The target is a molybdenum cofactor guanylyltransferase from a Gammaproteobacteria bacterium. The site is a largely helical surface on which hydrophobic side chains lie among acidic ones. All structures and outcomes described here are computed, and none has been measured experimentally.

Target sequence: MTEPSVTALILAGGMGRRMGHQDKGWVSYKGKPLIQHAINTALPQVQDIVISYNQNEVRYSALPYRCATDLTPGFLGPLMGVLSCRKLISTELSFIMPCDTPGLPYDIVSRLLASLGDHELAVVHDGIRLQPLIFLTRTQLIDSIEFYLEAGNRTVAGWLNSMDTVVVDLSDQQSAFWNLNEISQLQD

The starting design is a 67-residue minibinder: EEEFTEEEEFMMRVLVRLAFYVAARAESEAAIERLVDFFERKFGGAREDSRYRRRFEELLREYRRRQ

The binder's first helix lies along target Leu141, Phe147, Tyr148 and Met163, while its second meets Phe147, Glu146 and Glu150. Every replacement is in the binder, and each round is compared with the current lead, initially the starting design.

Round 1 makes Val14Leu in the first helix, and predicted binding is much weaker. Valine sits against target Leu141 and Met163, whereas the leucine variant cannot be placed on the target with confidence. Both side chains are hydrophobic, so the likely difficulty is leucine's extra bulk.

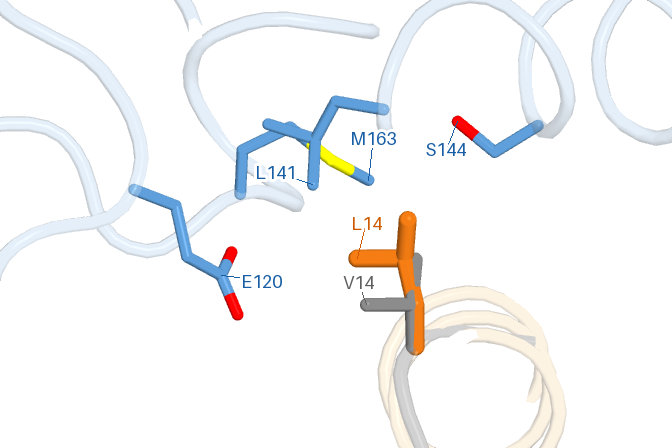
Val14Leu, laid onto the earlier pose near target Leu141 and Met163, with the old side chain gray, the new one orange and target residues blue. The close-ups each come from a single predicted structure, whose polar contacts are dashed; the text follows the consensus of the predictions, so the two can differ.

Round 2 combines Arg17Lys and Tyr21Trp in the first helix with Phe38Ala in the second, for a large predicted loss. Lysine keeps arginine's salt bridge to target Glu120 but not its hydrogen bond to the Ser162 backbone. Tryptophan retains target Gly158 and Ser162, exchanging Asn161 for Tyr148 and Asn153. Alanine still touches target Phe147 but falls short of Glu146. The loss cannot be assigned to any one replacement.

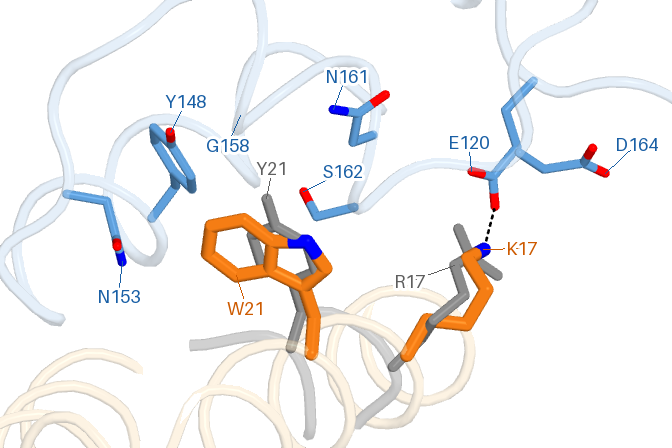
Tyr21Trp and Arg17Lys, with target Glu120, Tyr148, Asn153, Gly158 and Ser162.

Round 3 introduces Glu7Tyr, Phe20Ala and Tyr21Trp, all in the first helix. The variant ranks better and becomes the current lead. Glu7 only grazes target Gln140, but tyrosine rests against it and hydrogen-bonds to Asp143. Removing a negative charge near that aspartate may also help. Trp21 meets target Tyr148, Gly158 and Ser162, and position 20 has no lasting contact before or after. The gain belongs to the set, and it comes even though binder Arg17 loses its backbone hydrogen bond.

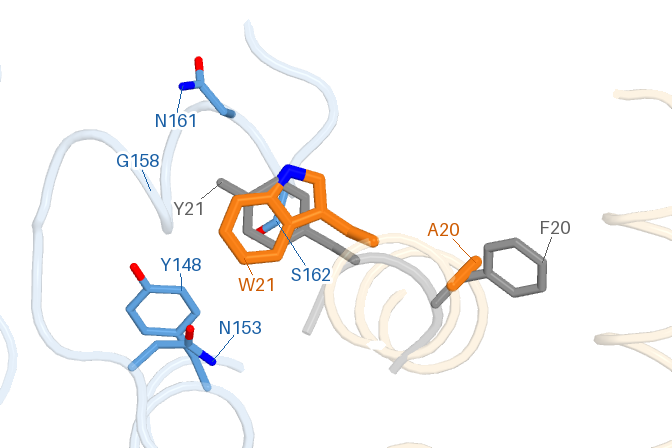
Tyr21Trp and Phe20Ala, with target Tyr148, Asn153, Gly158, Asn161 and Ser162.

In round 4, Phe10His, Val14Ala and Arg17Ala together lower predicted affinity sharply. In the lead, these first-helix residues cover target Gln140, Leu141 and Met163 and pair with Glu120. No reliable arrangement emerges for the variant, plausibly because it gives up hydrophobic surface and a salt bridge at once.

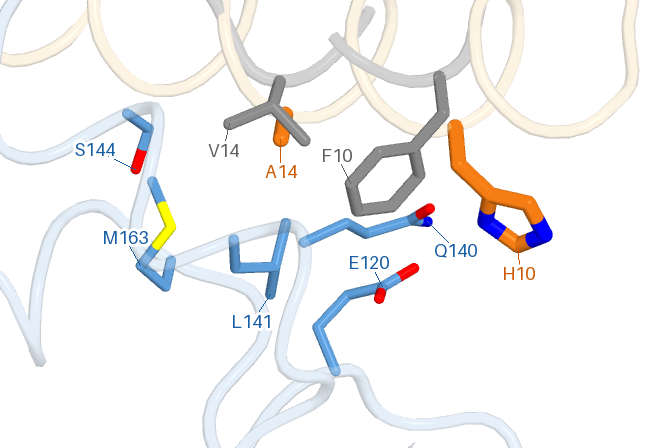
Phe10His and Val14Ala, with target Glu120, Gln140, Leu141, Ser144 and Met163.

Round 5 tests Phe38Arg in the second helix. The ranking is essentially unchanged, and the lead stays. Phenylalanine lies against target Glu146, Phe147 and Glu150. Arginine still touches Phe147 and forms salt bridges to both glutamates, so charge pairing may compensate for the lost ring.

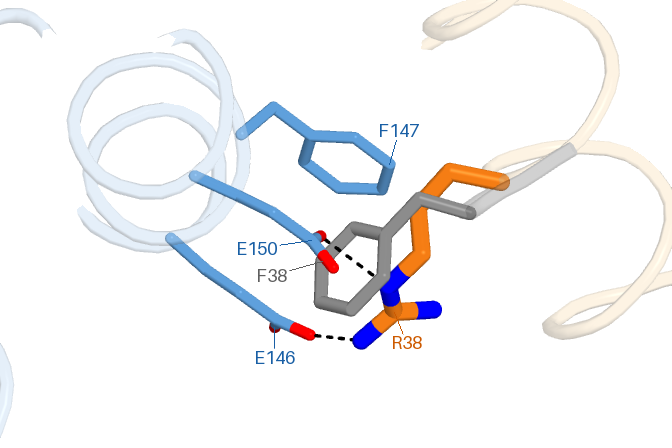
Phe38Arg, with target Glu146, Phe147 and Glu150.

Round 6 brings Met11Phe, Val14Thr and Leu15Ala into the first helix, and is predicted to destabilize the complex greatly. In the lead, Met11 touches target Asp143 and Ser144, Val14 touches Leu141 and Met163, and Leu15 touches Phe147. The variant's placement is too uncertain to read contacts from. A rigid ring, a hydroxyl facing hydrophobic residues and a shortened side chain could each contribute.

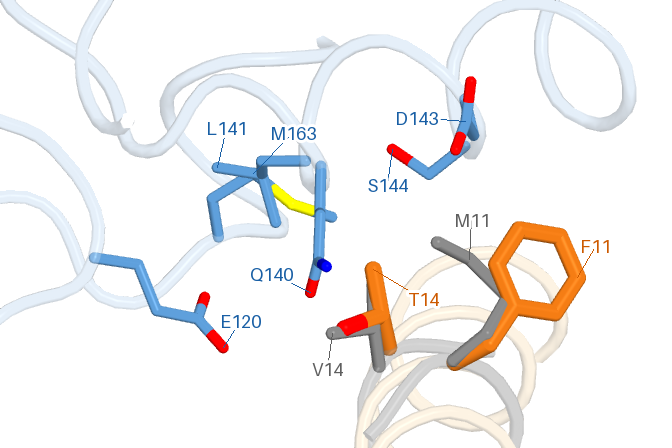
Val14Thr and Met11Phe, with target Gln140, Leu141, Asp143, Ser144 and Met163.

Round 7 joins Leu18Met in the first helix to Arg34Lys and Phe38Leu in the second. Predicted binding is about the same, so none is carried forward. Methionine keeps leucine's contacts with target Phe147, Tyr148 and Met163 and adds Ser144 and Ser162. Lys34 settles against target Ala151, which arginine only brushes, while Leu38 keeps Phe147 and Glu150 but gives up Glu146. These conservative changes are either individually tolerated or offset one another.

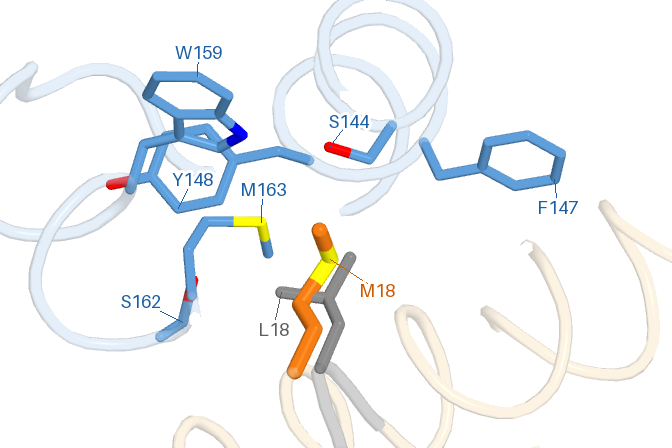
Leu18Met, with target Ser144, Phe147, Tyr148, Ser162 and Met163.

Round 8 makes Glu33Asp in the second helix, yielding a predicted gain and a new current lead. Neither side chain has a sustained contact with the target. Elsewhere, binder Leu15 and Leu18 reach target Ser144, and Ala19 gains a contact with target Phe147 as Phe39 loses one. The helices may seat slightly differently, but the contacts do not explain why.

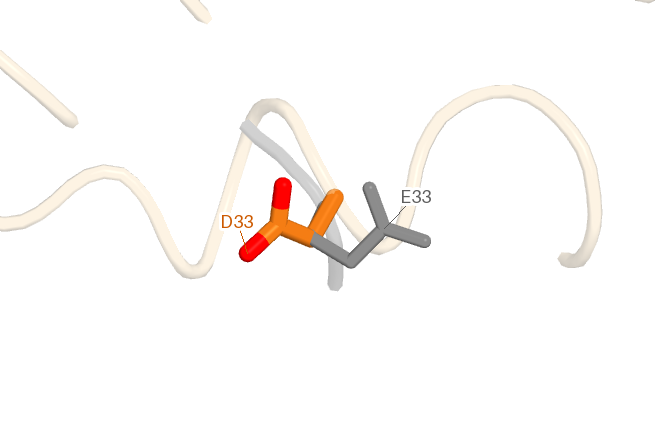
Glu33Asp, with no target residue close enough to be drawn.

With Leu18Ile in round 9, the design ranks worse. Isoleucine touches the same target residues as leucine: Ser144, Phe147, Tyr148 and Met163. However, binder Trp21 loses target Ser162, Ala31 loses Phe147, and Arg34 loses a salt bridge to Glu150. Branching next to the backbone may suit this central position poorly and displace the surrounding residues.

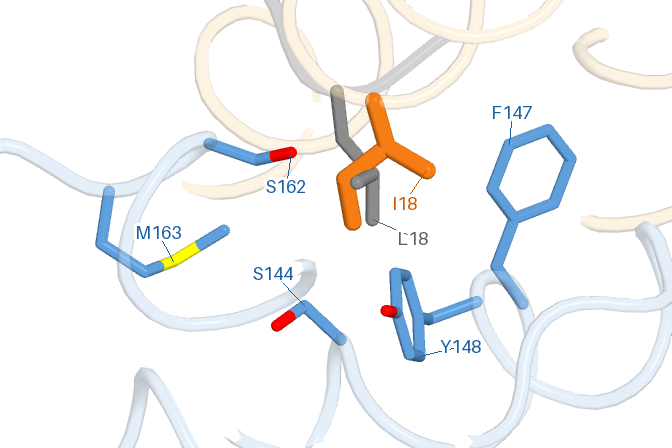
Leu18Ile, with target Ser144, Phe147, Tyr148, Ser162 and Met163.

Round 10 applies Val14Leu, Arg17Lys and Ala24Gly to the first helix, and predicted affinity is lower. Leu14 adds target Ser144 to valine's contacts, while binder Met11 loses that serine and Phe10 loses target Arg138. Lys17 pairs with Glu120 but lacks the hydrogen bond to the Ser162 backbone, which Arg17 has regained in this lead. Position 24 makes no persistent contact, although glycine generally weakens helices. The separate effects are unresolved.

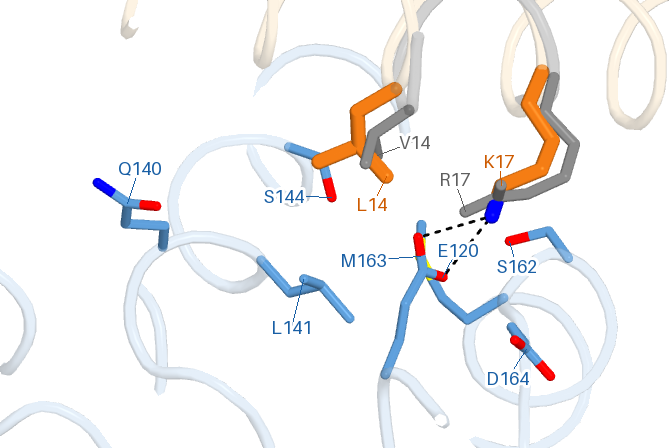
Val14Leu and Arg17Lys, with target Glu120, Leu141, Ser144, Ser162 and Met163.

Round 11 tries Val14Leu alone on the current lead, giving a predicted loss. Leucine keeps target Met163 but trades Leu141 for Ser144, and binder Met11, Leu15 and Leu18 all lose contact with that serine. This suggests that the longer side chain holds the helix away from the surface, in keeping with the more severe result of round 1.

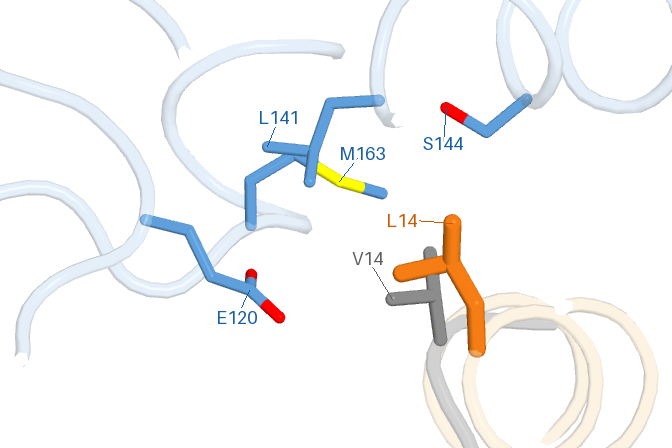
Val14Leu, with target Glu120, Leu141, Ser144 and Met163.

Round 12 combines Met12Leu, Leu18Ile and Ala23Leu in the first helix, and the variant ranks far worse. Positions 12 and 23 have no consistent target contact in either form. Ile18 and binder Leu15 lose target Ser144, and Ala19 and Ala31 lose target Phe147, which Met11, Phe39 and Lys42 now touch. Round 9 implicates isoleucine, but the other replacements may add to the loss by altering the binder's own packing.

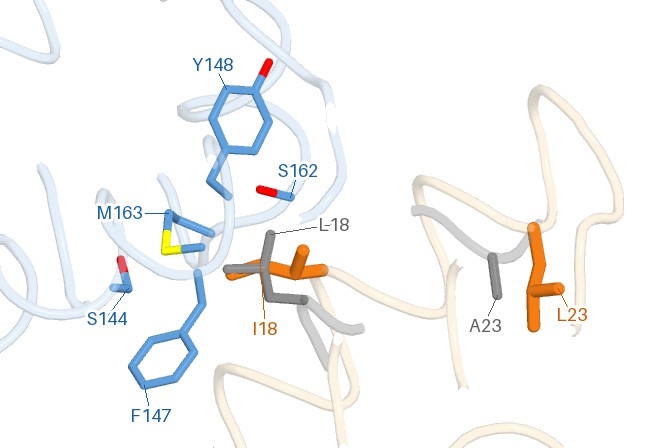
Leu18Ile and Ala23Leu, with target Ser144, Phe147, Tyr148, Ser162 and Met163.

In round 13, Val14Leu, Arg17Lys and Leu18Ile are predicted to destabilize the complex. Leu14 exchanges target Met163 for Ser144, Ile18 loses Ser144, and Lys17 again keeps the Glu120 salt bridge without the backbone hydrogen bond. Binder Tyr7 and Phe10 also leave target Gln140 and Arg138, respectively. The result agrees with the individual losses from Val14Leu and Leu18Ile, leaving lysine's share uncertain.

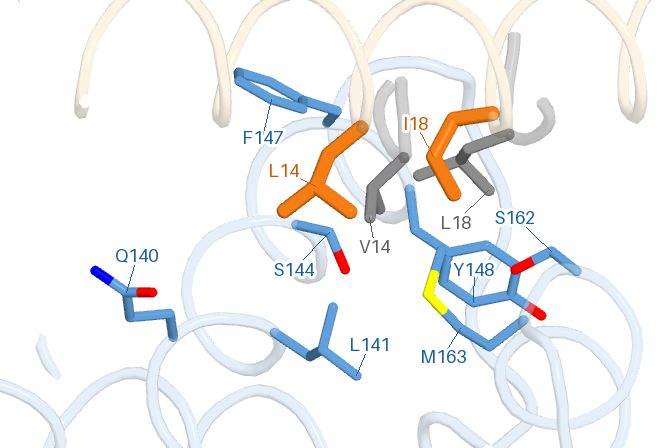
Leu18Ile and Val14Leu, with target Leu141, Ser144, Phe147, Tyr148 and Met163.

Round 14 pairs Val14Glu in the first helix with Arg34Asp and Leu35Ile in the second. Predicted binding is far weaker, and no dependable model of the complex results. Glutamate would put a charge against hydrophobic target Leu141 and Met163, and aspartate would face Glu150, where arginine makes a salt bridge. Isoleucine would reshape leucine's contact with target Phe147. The charge changes are plausible causes, though neither is tested alone.

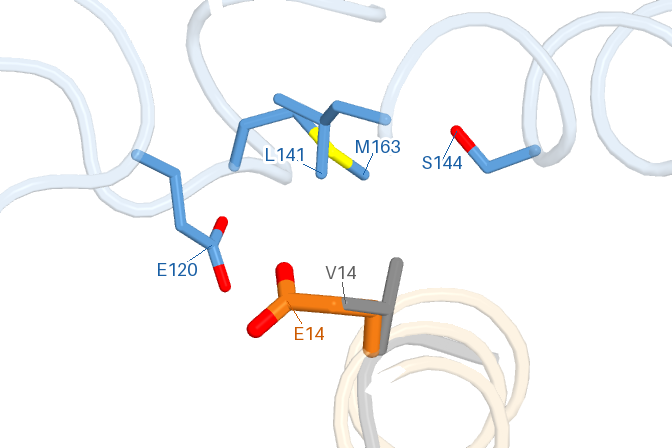
Val14Glu, laid onto the earlier pose near target Glu120, Leu141, Ser144 and Met163.

Round 15 makes Phe43Asp in the second helix, producing a large predicted loss. Phenylalanine leans against target Asp143, whereas aspartate holds no contact. Binder Ala31 and Arg34 also lose target Phe147 and Glu150, respectively. Repulsion between the aspartates is a reasonable inference, as is the loss of a ring that may support the binder's fold.

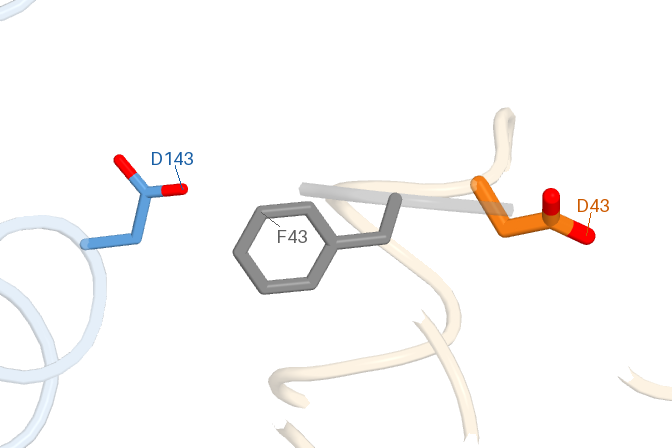
Phe43Asp, with target Asp143.

Round 16 tests the neighbouring Lys42Asn, and predicted affinity is much lower. Lysine lies along target Glu146 and forms a salt bridge with it, while the shorter, neutral asparagine scarcely reaches it. Binder Arg34 also loses its bridge to target Glu150, and Ala31 its contact with Phe147. Length and positive charge at position 42 appear to help anchor the second helix.

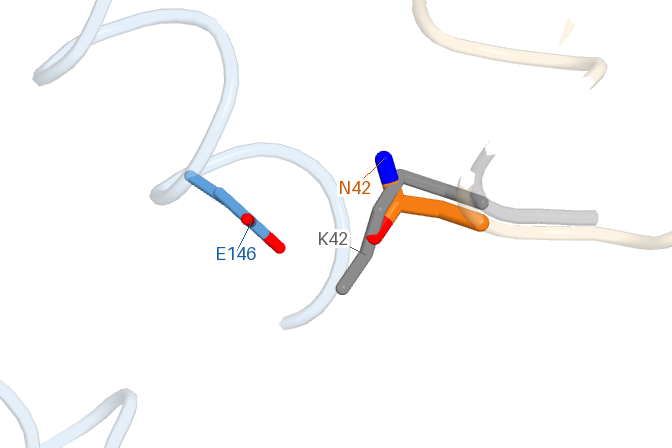
Lys42Asn, with target Glu146.

The best design overall is the lead from round 8, which carries Glu7Tyr, Phe20Ala, Tyr21Trp and Glu33Asp. It ranks better than the starting design, and its interface is predicted with confidence.

Final sequence: EEEFTEYEEFMMRVLVRLAAWVAARAESEAAIDRLVDFFERKFGGAREDSRYRRRFEELLREYRRRQ

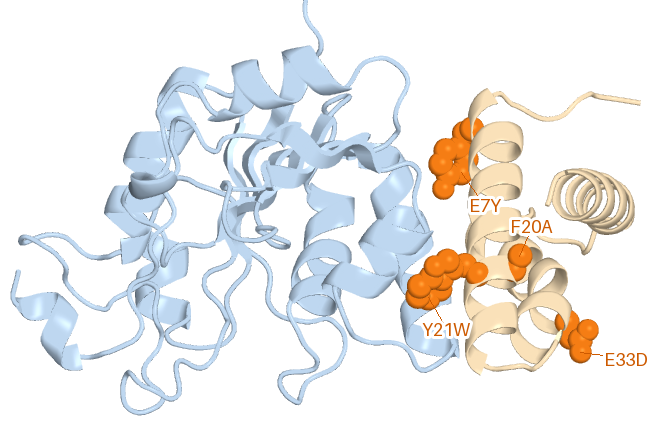
The whole final complex, with the target pale blue, the binder pale orange and side chains that differ from the start as orange spheres.

Against this target, the predictions favor a closely fitted hydrophobic centre. Binder Val14 meets target Leu141 and Met163, with Phe10 alongside, and Leu15, Leu18 and Leu35 surround target Phe147. Position 14 appears to need a compact nonpolar side chain, and position 18 prefers leucine to isoleucine, with methionine tolerated in one combination. Tyr7, near target Gln140 and Asp143, and Trp21, over Gly158 and Ser162, are favored only as part of a set with Ala20. Asp33 helps without a direct contact.

Around that centre, the predictions favor long, positive side chains facing the target's glutamates. Binder Lys42 pairs with target Glu146 and has the clearest support, while Arg17 pairs with Glu120, and Arg34 and Arg41 with Glu150. Position 38 accepts phenylalanine or arginine, and position 43 prefers phenylalanine to aspartate. The changes to avoid are extra bulk at 14, isoleucine at 18, a short neutral residue at 42 and negative charge beside the target's acidic residues.